The binder covered a surface of the Co2+/Mg2+ efflux protein ApaG made mostly of β-strands, with a short stretch of loop and a mix of aromatic, aliphatic and charged side chains. All structures and binding outcomes here came from computational prediction, and none was measured experimentally.

Target sequence: MNIEAYVDISVKVEYLGVEERGRLFQHAFAYKIRITNFSTHNIQLLDRHWWIFDSDGKLTEVSGEGVVGQTPTFAPNQDFEYTSWALIDTHIGTMKGEFGFIDLETDTRFVVQIPEFTLAHPGVLQ

Starting nanobody (VHH): QVQLQESGGGLVQPGGSLRLSCIASGRTDSINMMGWFRQVPGKERTFVSGIRWSGGSTYYVNSVKGRFTISRDRAKNTVYLQMNSLKPEDTAVYYCAASVDEADNLYWGQGTQVTVSS

Co-folded model of the target and the binder:
Amino acid sequence: MNIEAYVDISVKVEYLGVEERGRLFQHAFAYKIRITNFSTHNIQLLDRHWWIFDSDGKLTEVSGEGVVGQTPTFAPNQDFEYTSWALIDTHIGTMKGEFGFIDLETDTRFVVQIPEFTLAHPGVLQ
Amino acid sequence: QVQLQESGGGLVQPGGSLRLSCIASGRTDSINMMGWFRQVPGKERTFVSGIRWSGGSTYYVNSVKGRFTISRDRAKNTVYLQMNSLKPEDTAVYYCAASVDEADNLYWGQGTQVTVSS
């Protein structure tokens, strides 16, 4: 079974503001992620890996256990939402990533891709 | 590594106030933002408030604007959350969080319980 095809990920982004630090600006964004298990197996989120790009071409890579300090388990049709934040040095950037899971019925690991999403100040998009 | 220790939770009546504190230790010279999340049993941990460490810019979820105030004391590596006009829906475990770079790599405290009930 291609179980990763049955895990849905959606993302909503909110701009929080900007802080000037010397000659540089750092932009803060909150992002809310909803993960839904549409498979017929119990699964558990174990880790995440993020690629964060700013518009100057800077790549920041982050990985770690869980999300927001948790490794939630998902029964079939169960979802989980969380909010976190990201900081970038430019008005526009992107994030994409991966969630690592374990299928609790088969004891096998799999990866779900997090689709790329934009981090942008609303005024810059104009 | 950064370690975070919360304090100041407790039981309070609706309309009351509490002040939460979170002290950071370890590699604190690279902290760029600190803040608070909260979690109700059976639900996900959600953002409440944050403060940029160097510049002091503050952020709030809409449900707490005007009632909660975040502040920091950089000399003590401490962030505070003054919670006024508390409501039963503010009942949760409050977690301190800190980021130490430009990426989503949060460090967490162990949480402090806030209970608002008559």
């Amino acid at each position: 079974m291609n179980i990763e095809a049955y895990v849905d990920i959606s993302v909503k982004v909110e701009y929080l503001g900007v802080e000037e630090r010397g000659r540089l600006f750092q932009h803060a964004f909150a992002y809310k992620i909803r993960i839904t298990n549409f498979s017929t197996h119990n699964i558990q989120l174990l880790d995440r890996h993020w690629w964060i790009f700013d518009s100057d071409g800077k790549l920041t890579e982050v990985s770690g256990e869980g999300v927001v300090g948790q490794t939630p388990t998902f029964a079939p049709n169960q979802d989980f939402e969380y909010t976190s934040w990201a900081l970038i040095d430019t008005h526009i950037g992107t994030m994409k990533g991966e969630f690592g899971f374990i299928d609790l019925e088969t004891d096998t690991r799999f990866v779900v891709q997090i689709p790329e999403f934009t981090l942008a100040h609303p005024g810059v998009l104009q | 590594q950064v370690q975070l220790q919360e304090s100041g939770g407790g039981l309070v009546q609706p309309g009351g106030s509490l002040r939460l504190s979170c002290i950071a230790s370890g590699r604190t010279d690279s902290i760029n933002m600190m803040g608070w999340f909260r979690q109700v049993p059976g639900k996900e941990r959600t953002f409440v408030s944050g403060i940029r460490w160097s510049g002091g810019s503050t952020y709030y979820v809409n449900s707490v604007k005007g009632r909660f105030t975040i502040s920091r004391d950089r000399a003590k590596n401490t962030v505070y959350l003054q919670m006024n006009s508390l409501k039963p829906e503010d009942t949760a475990v409050y977690y301190c969080a800190a980021s130490v770079d430009e990426a989503d790599n949060l460090y967490w405290g162990q949480g402090t319980q806030v209970t608002v009930s008559s």

Residues are numbered sequentially along each chain, not by an antibody scheme. The starting nanobody, which could not be placed reliably on the target, served as the first lead.

## Variant 1

Asp101Asn + Asn105Pro, both in CDR3, gave a far higher predicted affinity. A defined pose emerged, with Asn101 against target Thr60 and Val62 and hydrogen bonded to the Glu61 backbone. Pro105 rested on target Trp85, and its backbone bonded to Arg48. Proline may have stiffened the loop, and removing a charge near Glu61 may have helped. Both replacements were carried forward.

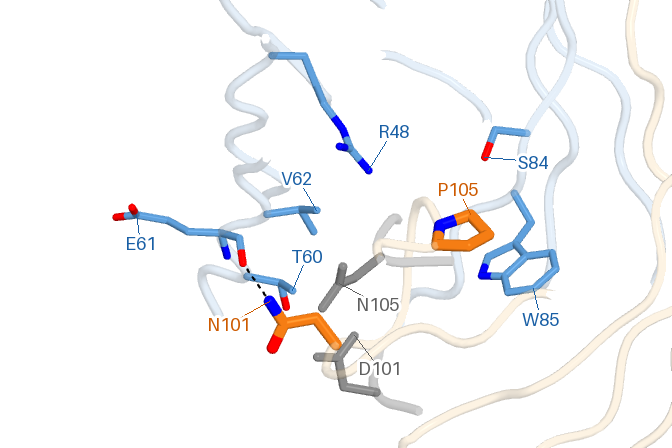
Asp101Asn + Asn105Pro near target Arg48, Thr60, Glu61, Val62 and Trp85, with old side chains gray, new ones orange and target residues blue. The close-ups each come from a single predicted structure, whose polar contacts are dashed; the text goes by what most predictions agree on, which may be fewer bonds.

## Variant 2

With Asn32Phe + Met34Ala in CDR1, the modelled interaction got stronger. Asn32 had lacked a stable partner, whereas Phe32 lay against target Trp85 and Leu87, plausibly covering a hydrophobic patch. Position 34 only grazed Trp85 before and after. The pose shifted: binder Glu44 left the like-charged target Glu81 for a salt bridge with Lys12, and binder Tyr59 reached Val18 and Gln26. This became the current lead.

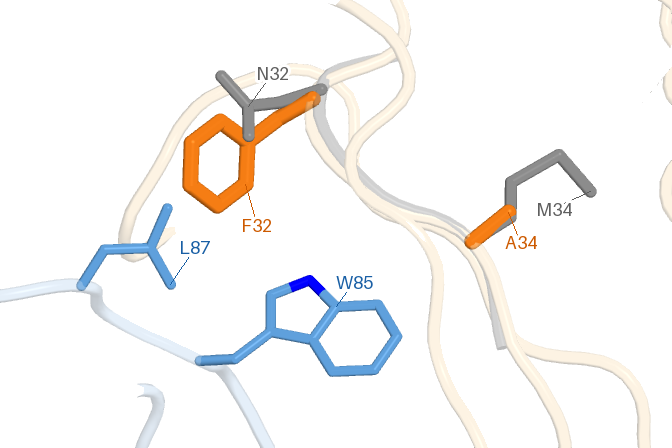
Asn32Phe + Met34Ala beside target Trp85 and Leu87, with the old binder overlaid on the new pose.

## Variant 3

Ala34Leu + Ala103Gln was expected to be a much weaker binder. In CDR3, Ala103 had nestled against target Trp50 and Val62, its backbone bonding to Tyr31, Ser84 and Trp85. Gln103 lay instead by Ile52, Ala86 and Leu87, and the shifted pose cost binder Phe32 its hydrophobic contacts. Leu34 in CDR1 remained marginal, so losing the backbone bonds seemed the likelier cause.

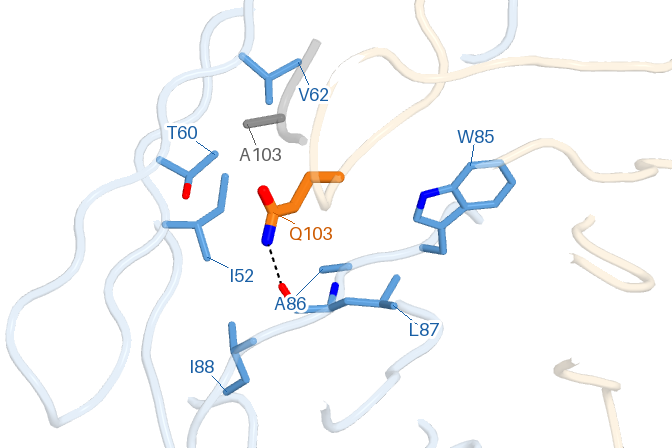
Ala103Gln near target Ile52, Val62, Trp85, Ala86 and Leu87, with the old binder overlaid on the new pose.

## Variant 4

Predicted affinity was lower for Phe32Tyr + Ser57Asp. Asp57 in CDR2 gained a salt bridge with target Arg21, but inherited serine's place against the acidic Glu19. Tyr32 kept target Leu87 and lost Trp85. Charge repulsion or poorer aromatic packing could have outweighed the new bridge.

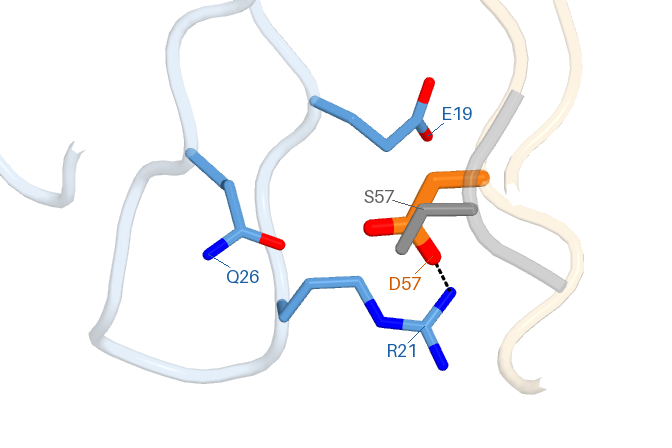
Ser57Asp among target Glu19, Arg21 and Gln26.

## Variant 5

Gly56Thr + Glu102Val weakened the modelled interaction. Position 56 in CDR2 still only brushed target Arg21. In CDR3, Glu102 had lain against target Ile52 and Ala86 and bonded to the Leu87 backbone, while valine touched only Val62. Binder Phe32, Ser99 and Ala103 also lost interactions with Trp85, suggesting a wider loosening.

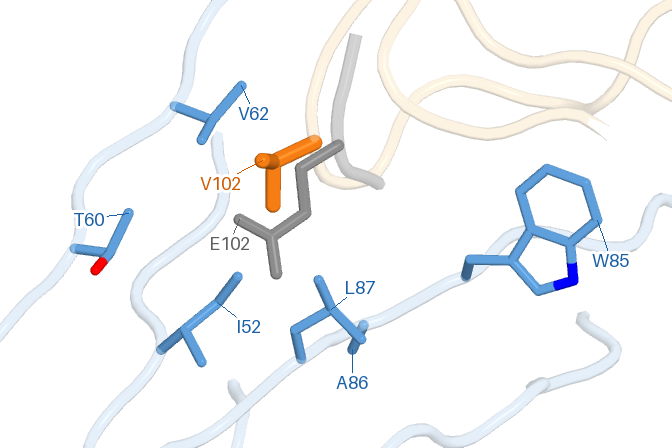
Glu102Val near target Ile52, Val62, Ala86 and Leu87.

## Variant 6

Arg52Gln + Pro105Ser was expected to bind more weakly. Gln52 in CDR2 preserved arginine's contact with target Leu87. Pro105 sat against target Tyr82 in the current lead, and serine kept that contact while adding a hydrogen bond to the Val68 backbone. Yet binder Phe32 and Ser99 let go of Trp85, perhaps because CDR3 had become more flexible.

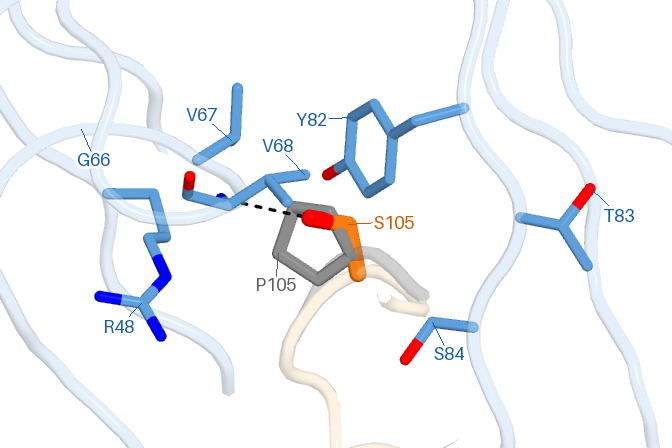
Pro105Ser beside target Val68 and Tyr82.

## Variant 7

Ile31Leu + Glu102Val left predicted affinity about unchanged. Neither residue at CDR1 position 31 engaged the target consistently. In a shifted pose, Val102 met target Thr60 and formed a main-chain bond with Leu87, possibly offsetting lost contacts such as binder Phe32 with Trp85. Glu102 thus appeared replaceable, casting suspicion on Gly56Thr in variant 5. The current lead stayed.

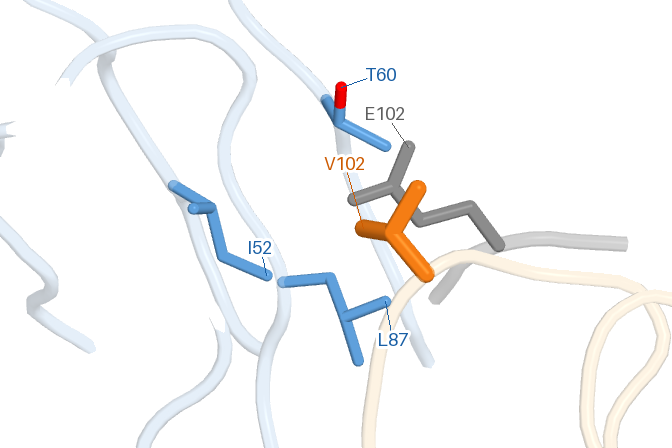
Glu102Val near target Ile52, Thr60 and Leu87, with the old binder overlaid on the new pose.

## Variant 8

The modelled interaction got much weaker with Ser99Ile + Pro105Arg in CDR3. Isoleucine traded serine's hydrogen bond to target Trp85 for packing against Ser84 and Trp85. Arg105 reached beyond Tyr82 to target Val67, Val68 and Gln70, while binder Phe32 lost Trp85. The added contacts apparently could not make up for the serine hydroxyl, the proline ring or both.

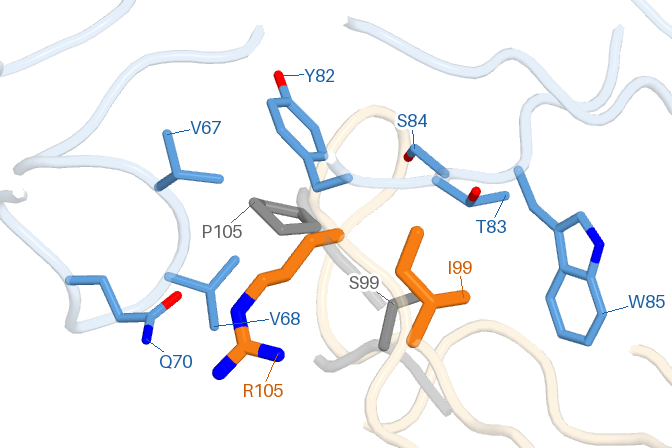
Ser99Ile + Pro105Arg near target Val67, Val68, Gln70, Tyr82, Ser84 and Trp85.

## Variant 9

Ser57Asn + Tyr107Arg made little difference to predicted affinity. Asn57 stayed against target Glu19 and added a hydrogen bond to Arg21, without aspartate's charge. In CDR3, Arg107 settled onto target Val68, which tyrosine had only skimmed. These gains may have been balanced by losses, including the bridge from binder Glu44 to Lys12. Neither replacement was kept.

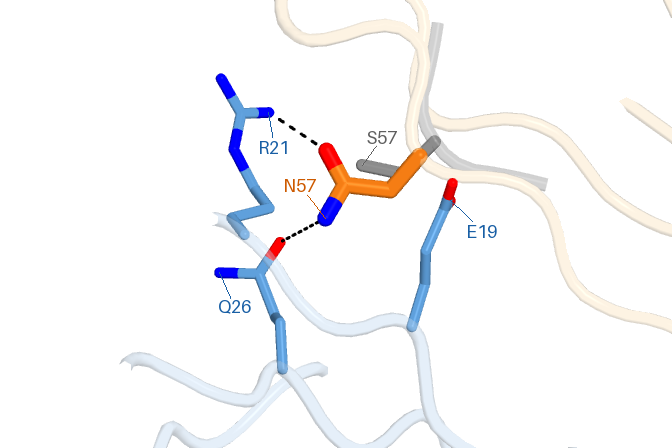
Ser57Asn among target Glu19, Arg21 and Gln26.

## Variant 10

Met33Ala + Asn101Asp was expected to be a weaker binder. Met33 in CDR1 had spanned target Trp85 and Leu87, but the short alanine reached only Trp85. Position 101 had no lasting target contact in the current lead or this variant, so contacts could not explain any effect of restoring its charge.

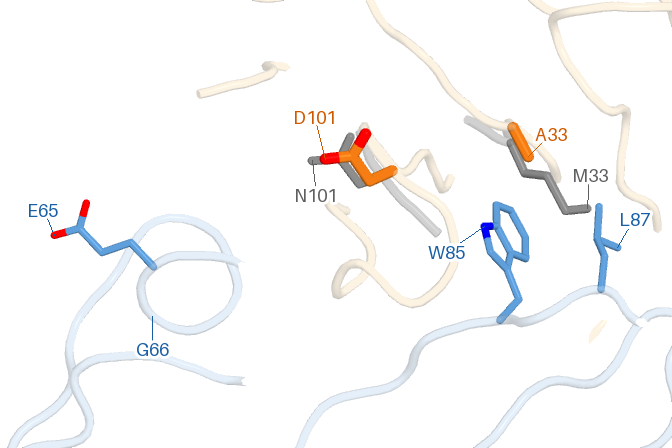
Met33Ala + Asn101Asp with target Glu65, Gly66, Trp85 and Leu87.

## Variant 11

Predicted affinity fell with Gly56Glu + Asp104Tyr. Like glycine, Glu56 scarcely met target Arg21. In CDR3, Tyr104 kept the backbone bond to target Ser84 but turned aspartate's salt bridge with Arg48 into simple packing. Binder Phe32 and Ser99 lost Trp85. Either the missing bridge or the loss of glycine's backbone freedom could have been responsible.

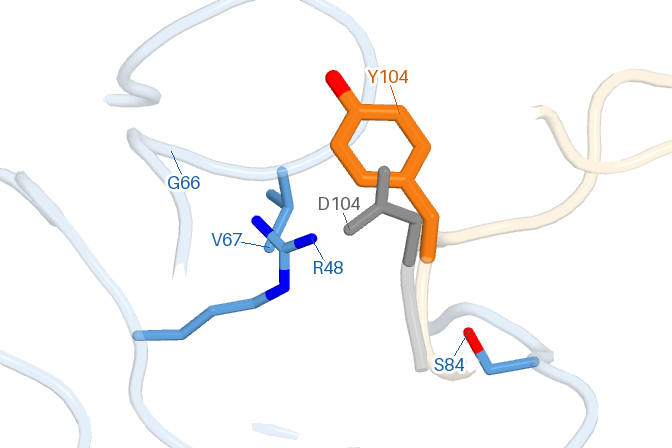
Asp104Tyr beside target Arg48 and Ser84.

## Variant 12

Met33Ala + Ser99Ala lowered predicted affinity. Ala33 again fell short of target Leu87, Ala99 could not supply serine's hydrogen bond to Trp85, and binder Phe32 slipped off that ring. Both variants containing Ala33 were predicted to be weaker, hinting that methionine's reach mattered.

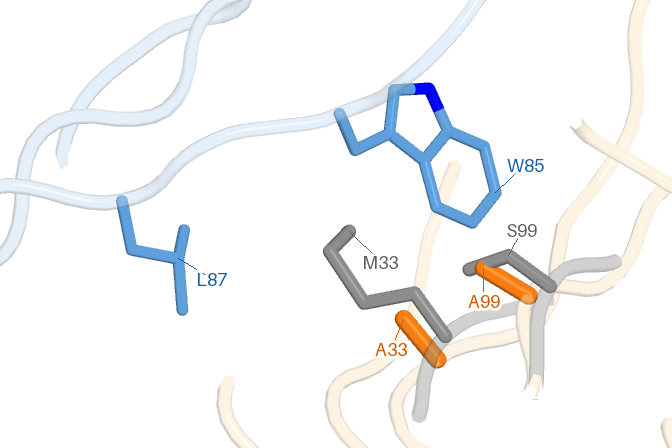
Met33Ala + Ser99Ala beside target Trp85 and Leu87.

## Variant 13

Arg52Phe + Tyr59Val, both in CDR2, was expected to bind far more weakly. Tyr59 had covered target Gly17, Val18, Glu19 and Ala28 and bonded to the Gln26 backbone; valine retained only Gly17. Phe52 kept target Leu87 and added Glu19, while binder Phe32 lost Trp85 and Met33 lost Leu87. Removing tyrosine's broad ring and hydroxyl was probably the larger cost.

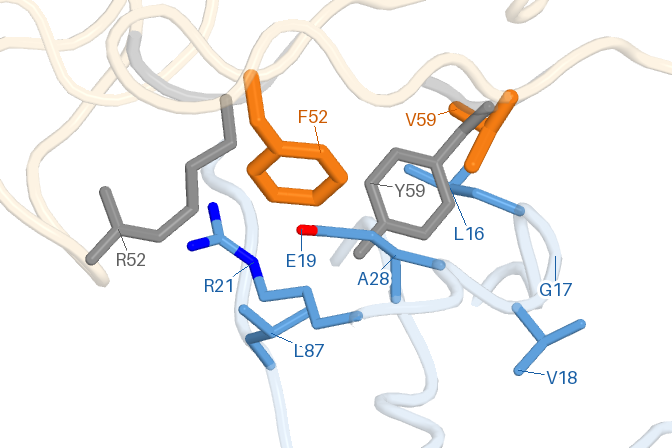
Arg52Phe + Tyr59Val near target Gly17, Val18, Glu19, Ala28 and Leu87.

## Variant 14

For Ala103His + Asp104Tyr in CDR3, the modelled interaction was about as strong as the current lead's. Unlike glutamine earlier, His103 preserved the main-chain bond with target Trp85, while bonding to Tyr31 and contacting Ile52, Val62, Ala86 and Met95. Tyr104 gave up the Arg48 salt bridge but still bonded to Ser84. Histidine may have compensated, or the bridge may have been dispensable. The lead did not change.

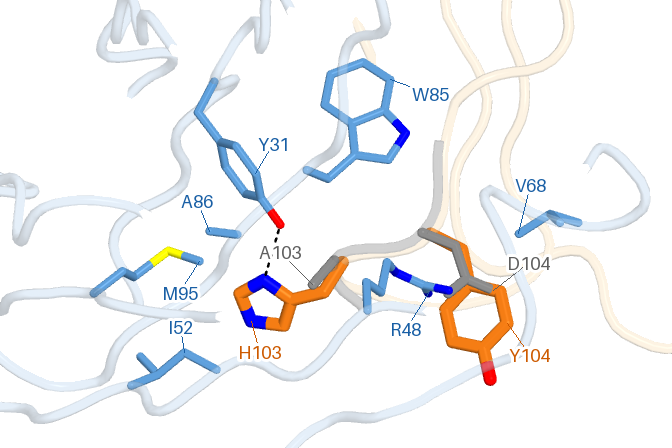
Ala103His + Asp104Tyr near target Tyr31, Arg48, Ile52, Trp85, Ala86 and Met95.

## Variant 15

Gly35Leu + Pro105Asp gave a far lower predicted affinity. No reliable pose remained, so there were no new contacts to interpret. Gly35 in CDR1 had lain just within reach of target Trp85, where leucine might crowd the ring, and aspartate replaced the proline that had rested on Tyr82.

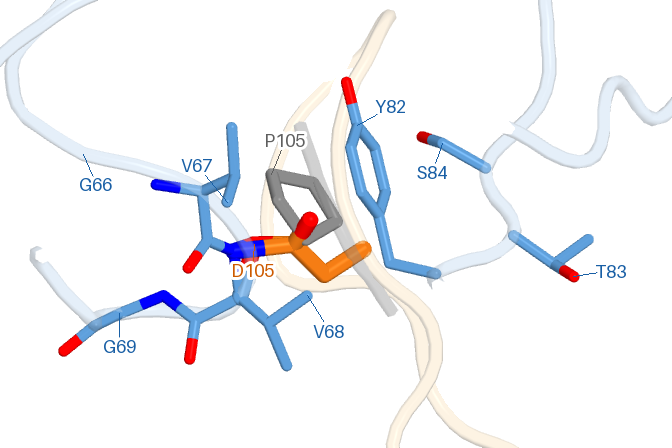
Pro105Asp with target Val67, Val68, Tyr82 and Ser84.

## Variant 16

Asp104Glu + Pro105Asn made the modelled interaction much weaker. Glu104 preserved the bonds to target Arg48 and Ser84, and Asn105 added Val67 and Val68 to proline's Tyr82 contact. However, binder Phe32 and Ser99 lost Trp85. As with serine and arginine at 105, extra local contacts accompanied a poorer hold on that tryptophan, suggesting that proline shaped the loop.

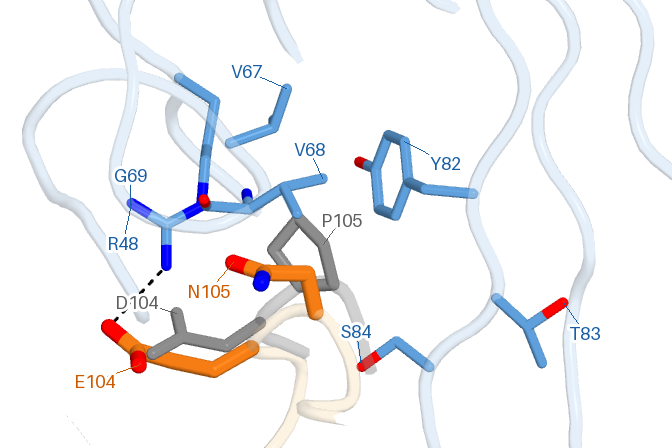
Asp104Glu + Pro105Asn near target Arg48, Val67, Val68, Tyr82 and Ser84.

## The final design

Variant 2 was the best overall, carrying Asn32Phe + Met34Ala + Asp101Asn + Asn105Pro. Its predicted affinity was far higher than the starting nanobody's, and its interface was modelled with moderate confidence.

Final sequence: QVQLQESGGGLVQPGGSLRLSCIASGRTDSIFMAGWFRQVPGKERTFVSGIRWSGGSTYYVNSVKGRFTISRDRAKNTVYLQMNSLKPEDTAVYYCAASVNEADPLYWGQGTQVTVSS

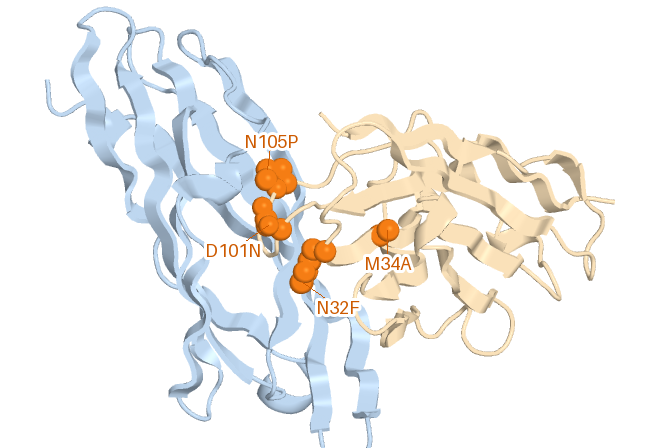
The final complex, with the target pale blue, the binder pale orange and side chains differing from the start as orange spheres.

## What this target wants

The predictions favored covering target Trp85 and Leu87 with large hydrophobic side chains, here binder Phe32 and Met33, while a small hydroxyl at 99 bonded to Trp85. They also favored CDR3 backbone bonds from 103, 104 and 106 to target Thr83 through Trp85, with alanine or possibly histidine at 103 and proline at 105. Binder Tyr59 supplied a broad ring over target Gly17 to Glu19. Acidic residues at binder 44 and 104 paired with target Lys12 and Arg48, though each bridge could be lost without a net predicted penalty.

The predictions argued against replacing binder Pro105 or Gly56, shrinking Met33 or Tyr59, removing the hydroxyl at 99, adding bulk at 35, or placing glutamine at 103. New peripheral contacts did not raise predicted affinity and often came with a looser grip on target Trp85. Because replacements always came in pairs, these single-position preferences remain inferences.